Researcher: The target is a bacterial DUF7718 domain-containing protein: MAEKEYLIRLGGRARKRHYHKTDKGQMVTFMVQMEVEVEEGVWKPVIRYDCAHNFAHRDRYNLKGDRDKEEIPLSYTDSLDLADKDINGNWDIYQERFLRGDFP

The starting nanobody, numbered sequentially along its chain, is: QVQLQESGGGLVQPGGSLRLSCAASGFTIGVFNGYWVRQAPEKGLEWVSTITVIKGRKYYKDSVKGRFTVSRDNAKNTLYLQMNSLKPEDAAQYYCATAVDSNGSRRYRGQGTQVTVSS

Modelled complex:
């Protein structure tokens, strides 16, 4: 069973939190979350991919903490790949929309 | 009722092109992210491409990037996958999928369309 967790600065006031766990070559858990620092030391989630409730899904958050959830019809490995492409490619626009109170 | 119907598959030579279509009925395809997945014999479902609702951003599995193009026509309620420079490894049953939350169902895909690549 292999497990990895790390935090990556994206730019501006944004960072990506990354976690996954594999067992016998199969991904059993993952989470990828974009976070934005809204005040010194205060980080809020913006986009989160994970597999809570045994299904991959993507959550979008606004500044108030409202959540918009979408299920992802992909394996956990493919969902993590998509999550990285989405967040790495779009964090700047997601940050802009989030900070003005919109869903990203 | 919610339905997705894939079409446009067929037999093509290596290096050839096909355009797949995914027609949606019973819902508006533009309100959900669109997904293309495929399944080769004795293999699991493999992600191919995604097009997002917001800004229509496009993502591709690395093995198809540069050869495949996903698109959406909201007026026709249809998702497309343009496949160029086809390789034998691309042969599979292709499905479109979307994340329609209907009573907890996780299989929002059609019956698929077969792509065969052989000389």
């Amino acid at each position: 069973m292999a497990e990895k967790e790390y935090l990556i600065r994206l730019g501006g006031r944004a960072r990506k939190r990354h976690y996954h766990k594999t067992d016998k070559g199969q991904m059993v858990t993952f989470m990828v979350q974009m976070e934005v620092e809204v005040e010194e030391g205060v980080w809020k989630p913006v986009i989160r991919y994970d597999c809570a409730h045994n299904f991959a899904h993507r959550d979008r958050y606004n500044l108030k903490g409202d959540r918009d959830k979408e299920e992802i019809p992909l394996s956990y490995t493919d969902s993590l790949d998509l999550a990285d492409k989405d967040i790495n490619g779009n964090w700047d626009i997601y940050q802009e929309r989030f900070l003005r109170g919109d869903f990203p | 009722q919610v339905q997705l119907q894939e079409s446009g598959g067929g037999l093509v030579q290596p290096g050839g092109s096909l355009r797949l279509s995914c027609a949606a009925s019973g819902f508006t395809i533009g309100v959900f992210n669109g997904y293309w997945v495929r399944q080769a014999p004795e293999k699991g479902l493999e992600w191919v491409s995604t097009i997002t609702v917001i800004k229509g951003r496009k993502y591709y599995k690395d093995s198809v990037k540069g050869r495949f193009t996903v698109s959406r026509d909201n007026a026709k309620n249809t998702l497309y996958l343009q496949m160029n420079s086809l390789k034998p490894e691309d042969a599979a049953q292709y499905y479109c999928a979307t994340a329609v939350d209907s009573n907890g169902s996780r299989r929002y895909r059609g019956q698929g369309t077969q792509v065969t690549v052989s000389s």

Modeller: All the structures and binding changes here are computational predictions, not experimental observations.

Researcher: The first design swaps K to M at position 55 and Y to T at position 59, both in CDR2. K55 has no steady target contact, while Y59 lies against the target's helical L82, K85 and D86 and hydrogen-bonds to D86 and N90. What happens?

Modeller: It is predicted to bind far worse than the start, with no reliable pose. Threonine probably cannot match tyrosine's reach along the helix, though the swaps aren't separated.

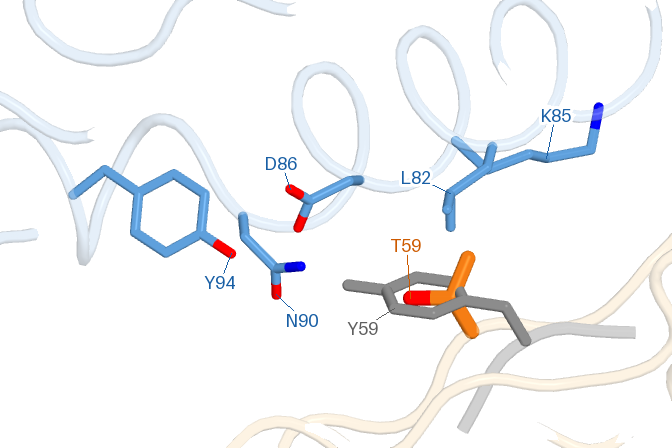
Y to T at position 59 near target L82, K85, D86 and N90, with the old side chain gray, the new one orange and target residues blue. Throughout, dashed lines are the polar contacts of just the one model drawn; the description keeps to bonds found in a majority of the models.

Researcher: What about Y to M at position 35 in CDR1, with R to H at position 57 in CDR2? Y35 hydrogen-bonds to target E70 and rests on loop residues I72, P73 and L74. R57 touches and hydrogen-bonds to target N90.

Modeller: The pair is expected to hurt badly, and the binder can't be placed confidently. Methionine lacks the ring that covers that loop, a plausible cause, but histidine may contribute.

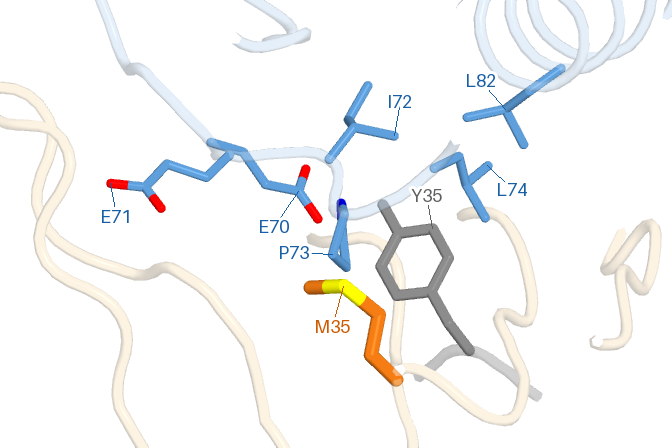
Y to M at position 35, with target E70, I72, P73 and L74.

Researcher: And Y to Q at position 59, with A to W at position 97? Y59 lies along the target helix, and A97 in CDR3 touches target P73.

Modeller: This is expected to be a much weaker binder, without a dependable pose. Glutamine can hydrogen-bond but has no aromatic face, and tryptophan may be too large for alanine's place.

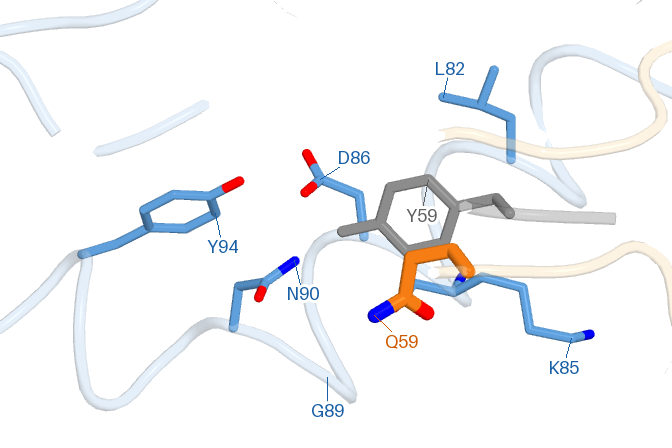
Y to Q at position 59, beside target L82, K85, D86 and N90.

Researcher: Next is T to F at position 50 in CDR2, with R to Q at position 106 in CDR3. T50 grazes target L82, and R106 leans on target F55.

Modeller: It is predicted to bind far worse, and its placement is uncertain. Phenylalanine might crowd the target helix, or glutamine might give up the F55 contact.

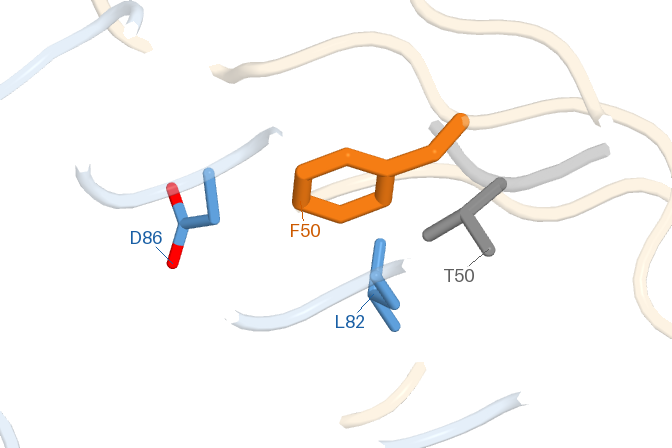
T to F at position 50, near target L82 and D86.

Researcher: How about I to F at position 54 and Y to W at position 59? I54 in CDR2 only brushes target R60, R97 and P104, while Y59 bonds to target D86 and N90.

Modeller: Together they are expected to hurt greatly, and no trustworthy pose emerges. Position 59 may need tyrosine's particular shape and hydroxyl, although the swap at 54 could also be responsible.

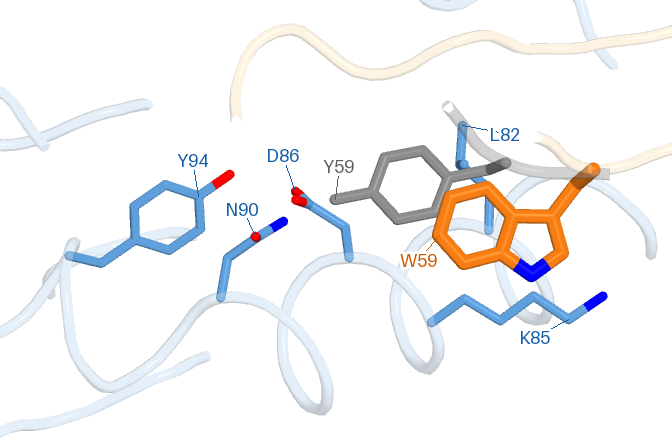
Y to W at position 59, with target L82, K85, D86 and N90.

Researcher: What does R to W at position 106 do alone, replacing the arginine against target F55?

Modeller: That design is predicted to bind worse than the start, with no clear pose. Pairing two aromatic rings can be favorable, but arginine's flexibility or charge may suit this spot better.

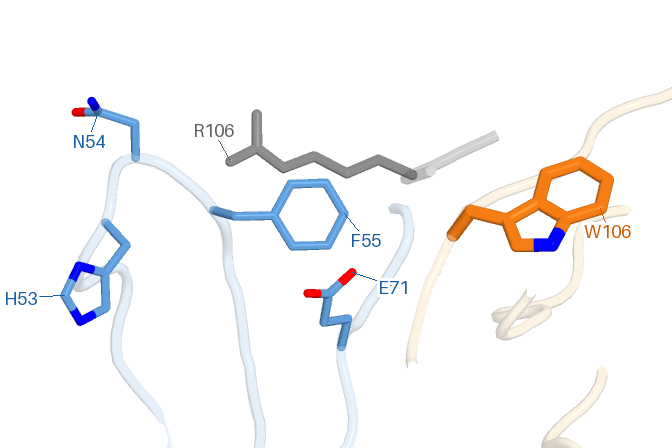
R to W at position 106, near target H53, N54, F55 and E71.

Researcher: Then R to S at position 57 and A to G at position 97? The old residues contact target N90 and P73, respectively.

Modeller: It is expected to be a far weaker binder, and its pose is unresolved. Both swaps remove contact surface, and glycine may also loosen the base of CDR3.

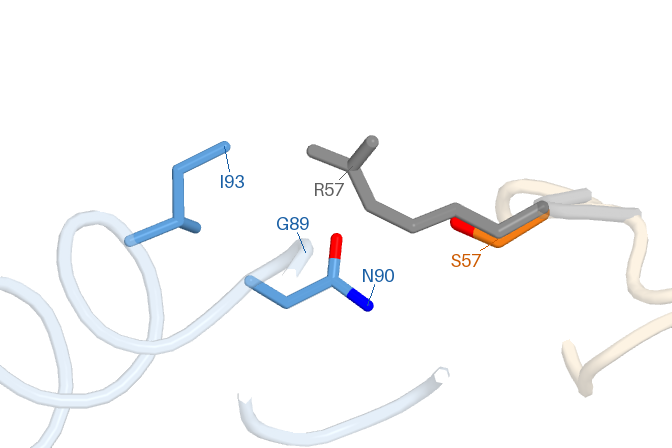
R to S at position 57, laid onto the earlier design's pose, with target G89, N90 and I93.

Researcher: Take K to T at position 55 with R to K at position 57. K55 has no stable partner, and R57 hydrogen-bonds to target N90.

Modeller: This one is predicted to bind worse. The binder shifts, both new residues only skim target N90, and binder Y59 loses its hydrogen bond to target D86. A looser hold on the helix is a likely reason.

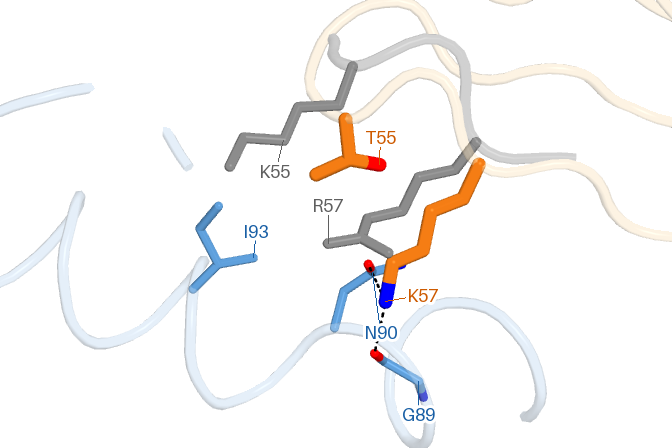
R to K at position 57 and K to T at position 55, near target G89, N90 and I93.

Researcher: What if the only swap is R to Q at position 57, at that same contact with target N90?

Modeller: It is predicted to bind about as well as the start, which remains the best design so far. Glutamine keeps the N90 hydrogen bond, and binder R107 gains contact with target P73. A positive charge at 57 seems dispensable.

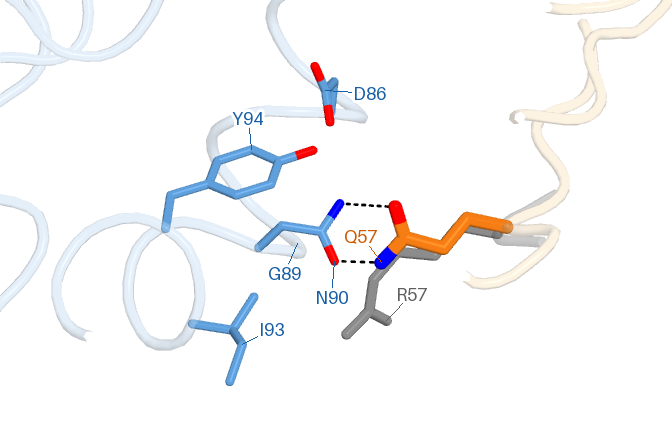
R to Q at position 57, with target D86, N90 and I93.

Researcher: And R to M at position 106, where arginine meets target F55?

Modeller: That is expected to hurt. Methionine settles against target P73 instead. As with tryptophan, a hydrophobic side chain apparently fails to replace what arginine supplies.

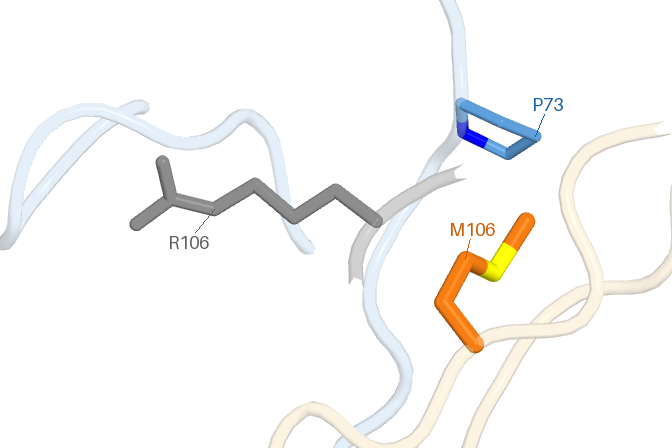
R to M at position 106 beside target P73, with the old binder laid onto the new pose.

Researcher: What about K to V at position 55, where lysine makes no lasting contact?

Modeller: Predicted binding is essentially unchanged, and the swap isn't kept. Valine finds no steady partner either, which probably explains the tolerance.

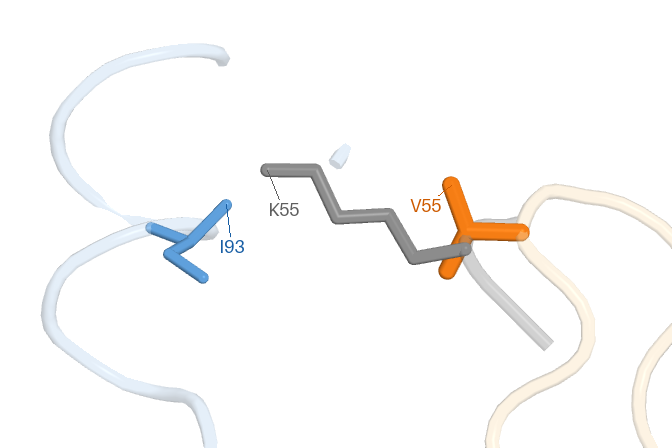
K to V at position 55, near target I93.

Researcher: Next come T to W at position 52 and K to T at position 58. Neither old CDR2 residue consistently touches the target.

Modeller: This is predicted to bind better and becomes the best design so far, so both swaps carry forward. W52 lies against target R58 and D86, binder T58 has no steady contact, and binder R107 picks up target P73. The broad indole ring plausibly fills unused space, though neither swap is tested alone.

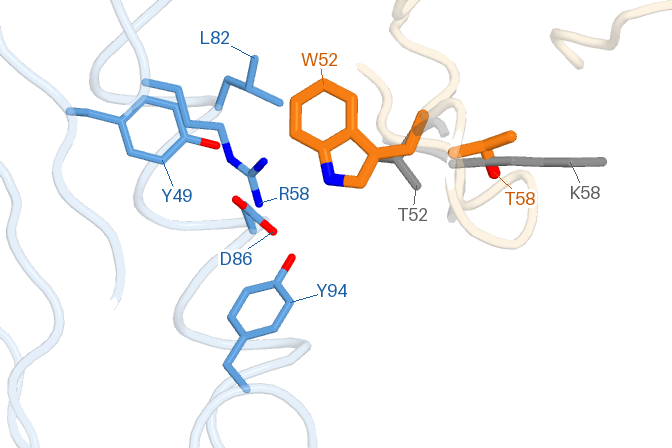
T to W at position 52 and K to T at position 58, with target Y49, R58, L82, D86 and Y94.

Researcher: On that design, what does N to D at position 33 do? This CDR1 asparagine touches and hydrogen-bonds to target E70.

Modeller: It is expected to hurt severely. Aspartate forms a salt bridge with target R58 but puts negative charge beside E70, and binder Y35 loses its E70 hydrogen bond. Repulsion and the loss of asparagine's hydrogen-bond donor probably outweigh the new bridge.

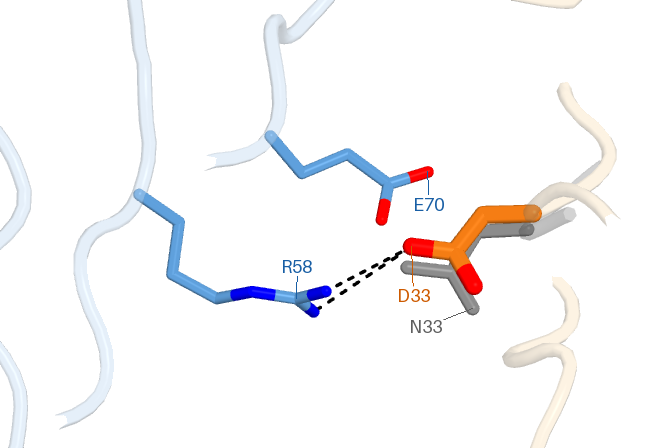
N to D at position 33, with target R58 and E70.

Researcher: And R to K at position 57 by itself, replacing the arginine bonded to target N90?

Modeller: It is predicted to bind about the same as the best design so far, and isn't kept. Lysine hardly reaches N90, and binder Y35 loses its hydrogen bond to target E70, so neither bond looks essential in this background.

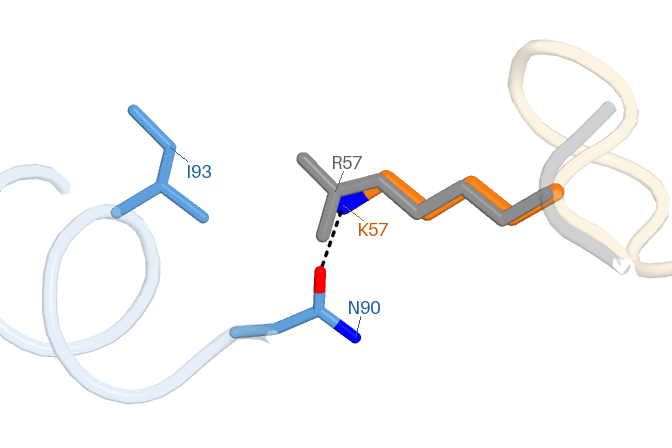
R to K at position 57, near target N90 and I93.

Researcher: Consider R to Y at position 57 with R to Y at position 107. R57 bonds to target N90, while R107 in CDR3 now forms a salt bridge with target E71 and touches P73.

Modeller: Little change in binding is expected, so both arginines stay. Y57 rests against target N90 and I93, and Y107 keeps the P73 contact without the salt bridge. Ring packing may offset the lost polar interactions.

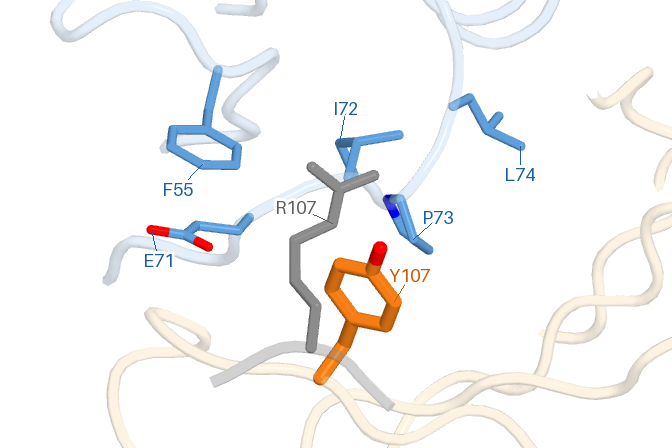
R to Y at position 107, with target F55, E71 and P73.

Researcher: How does V to K at position 53 fare? That CDR2 valine has no regular target contact.

Modeller: The result is expected to be a stronger binder and becomes the best design so far. Lysine just reaches target E70, and binder A99 gains contact with target E71. Meanwhile, binder N33 stops packing against E70 and Y35 loses its hydrogen bond there. Attraction to this acidic strand is a plausible reason, but the contacts alone don't explain the gain.

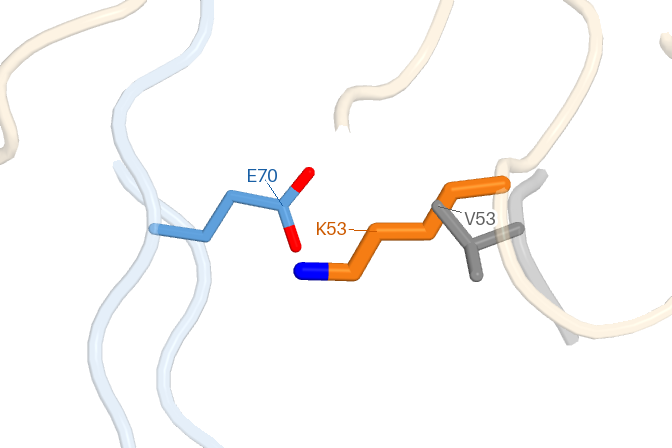
V to K at position 53, beside target E70.

Researcher: From there, what about W to N at position 52 and K to Y at position 53? W52 sits against target R58, D86 and Y94, and K53 grazes target E70.

Modeller: It is predicted to bind far worse, with no convincing pose. Losing both the large ring and the positive charge probably undoes the earlier gains, though their shares are unknown.

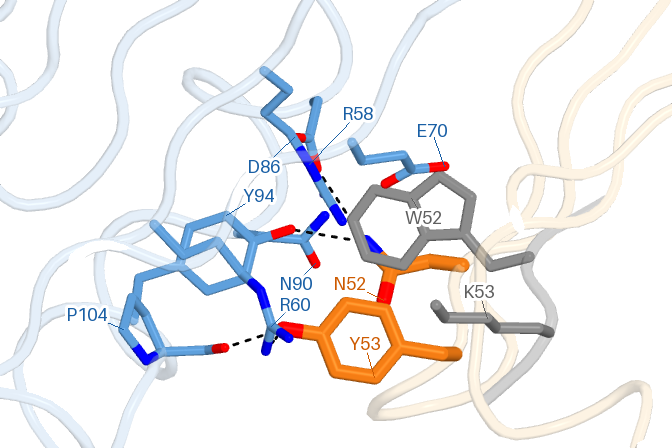
W to N at position 52 and K to Y at position 53, with target R58, E70, D86 and Y94.

Researcher: And A to V at position 99 in CDR3, where alanine touches target E71?

Modeller: That is expected to help, and it is kept. Valine contacts both E71 and P73 on the target, although binder W52 loses contact with target D86. A little more hydrophobic bulk seems to improve the fit against the proline.

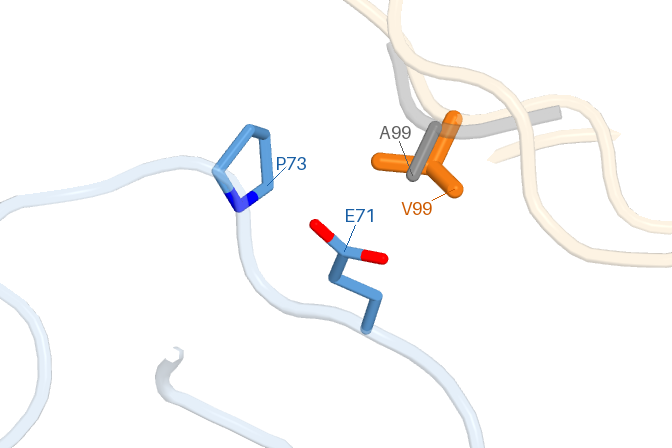
A to V at position 99, with target E71 and P73.

Researcher: Which design is best overall?

Modeller: The one combining T to W at position 52, V to K at position 53, K to T at position 58 and A to V at position 99: QVQLQESGGGLVQPGGSLRLSCAASGFTIGVFNGYWVRQAPEKGLEWVSTIWKIKGRTYYKDSVKGRFTVSRDNAKNTLYLQMNSLKPEDAAQYYCATVVDSNGSRRYRGQGTQVTVSS

It is predicted to bind far better than the start. In its confidently modelled interface, K53 forms a salt bridge with target E70, and W52 lies against target R58 and L82.

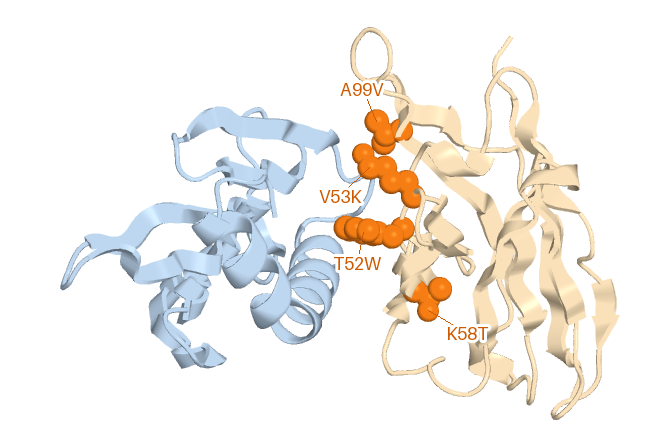
The whole final complex, with the target pale blue, the binder pale orange and side chains that differ from the start as orange spheres.

Researcher: So what does this target want from a binder?

Modeller: Along the target helix, the predictions favor aromatic side chains. Binder Y59 covers target L82, K85 and D86 and hydrogen-bonds to D86 and N90, with binder W52 nearby. The framework residues W47, against target L74 and the helix, and D62, salt-bridged to target K85, also carry the interface, though neither is varied.

At the target's acidic E70 and E71, the predictions favor a neutral hydrogen-bond donor at binder position 33 and a positive charge at 53. Binder Y35, V99 and R107 gather around target P73, with R107 also bridging to E71. Binder position 57 accepts glutamine, or lysine in the later background, and 55 accepts valine.

They argue against a negative charge beside target E70 and against hydrophobic replacements for binder R106. With less certainty, because those swaps come in pairs, they also disfavor replacing the binder's Y35, W52 or Y59, or adding large rings at positions 50, 54 or 97.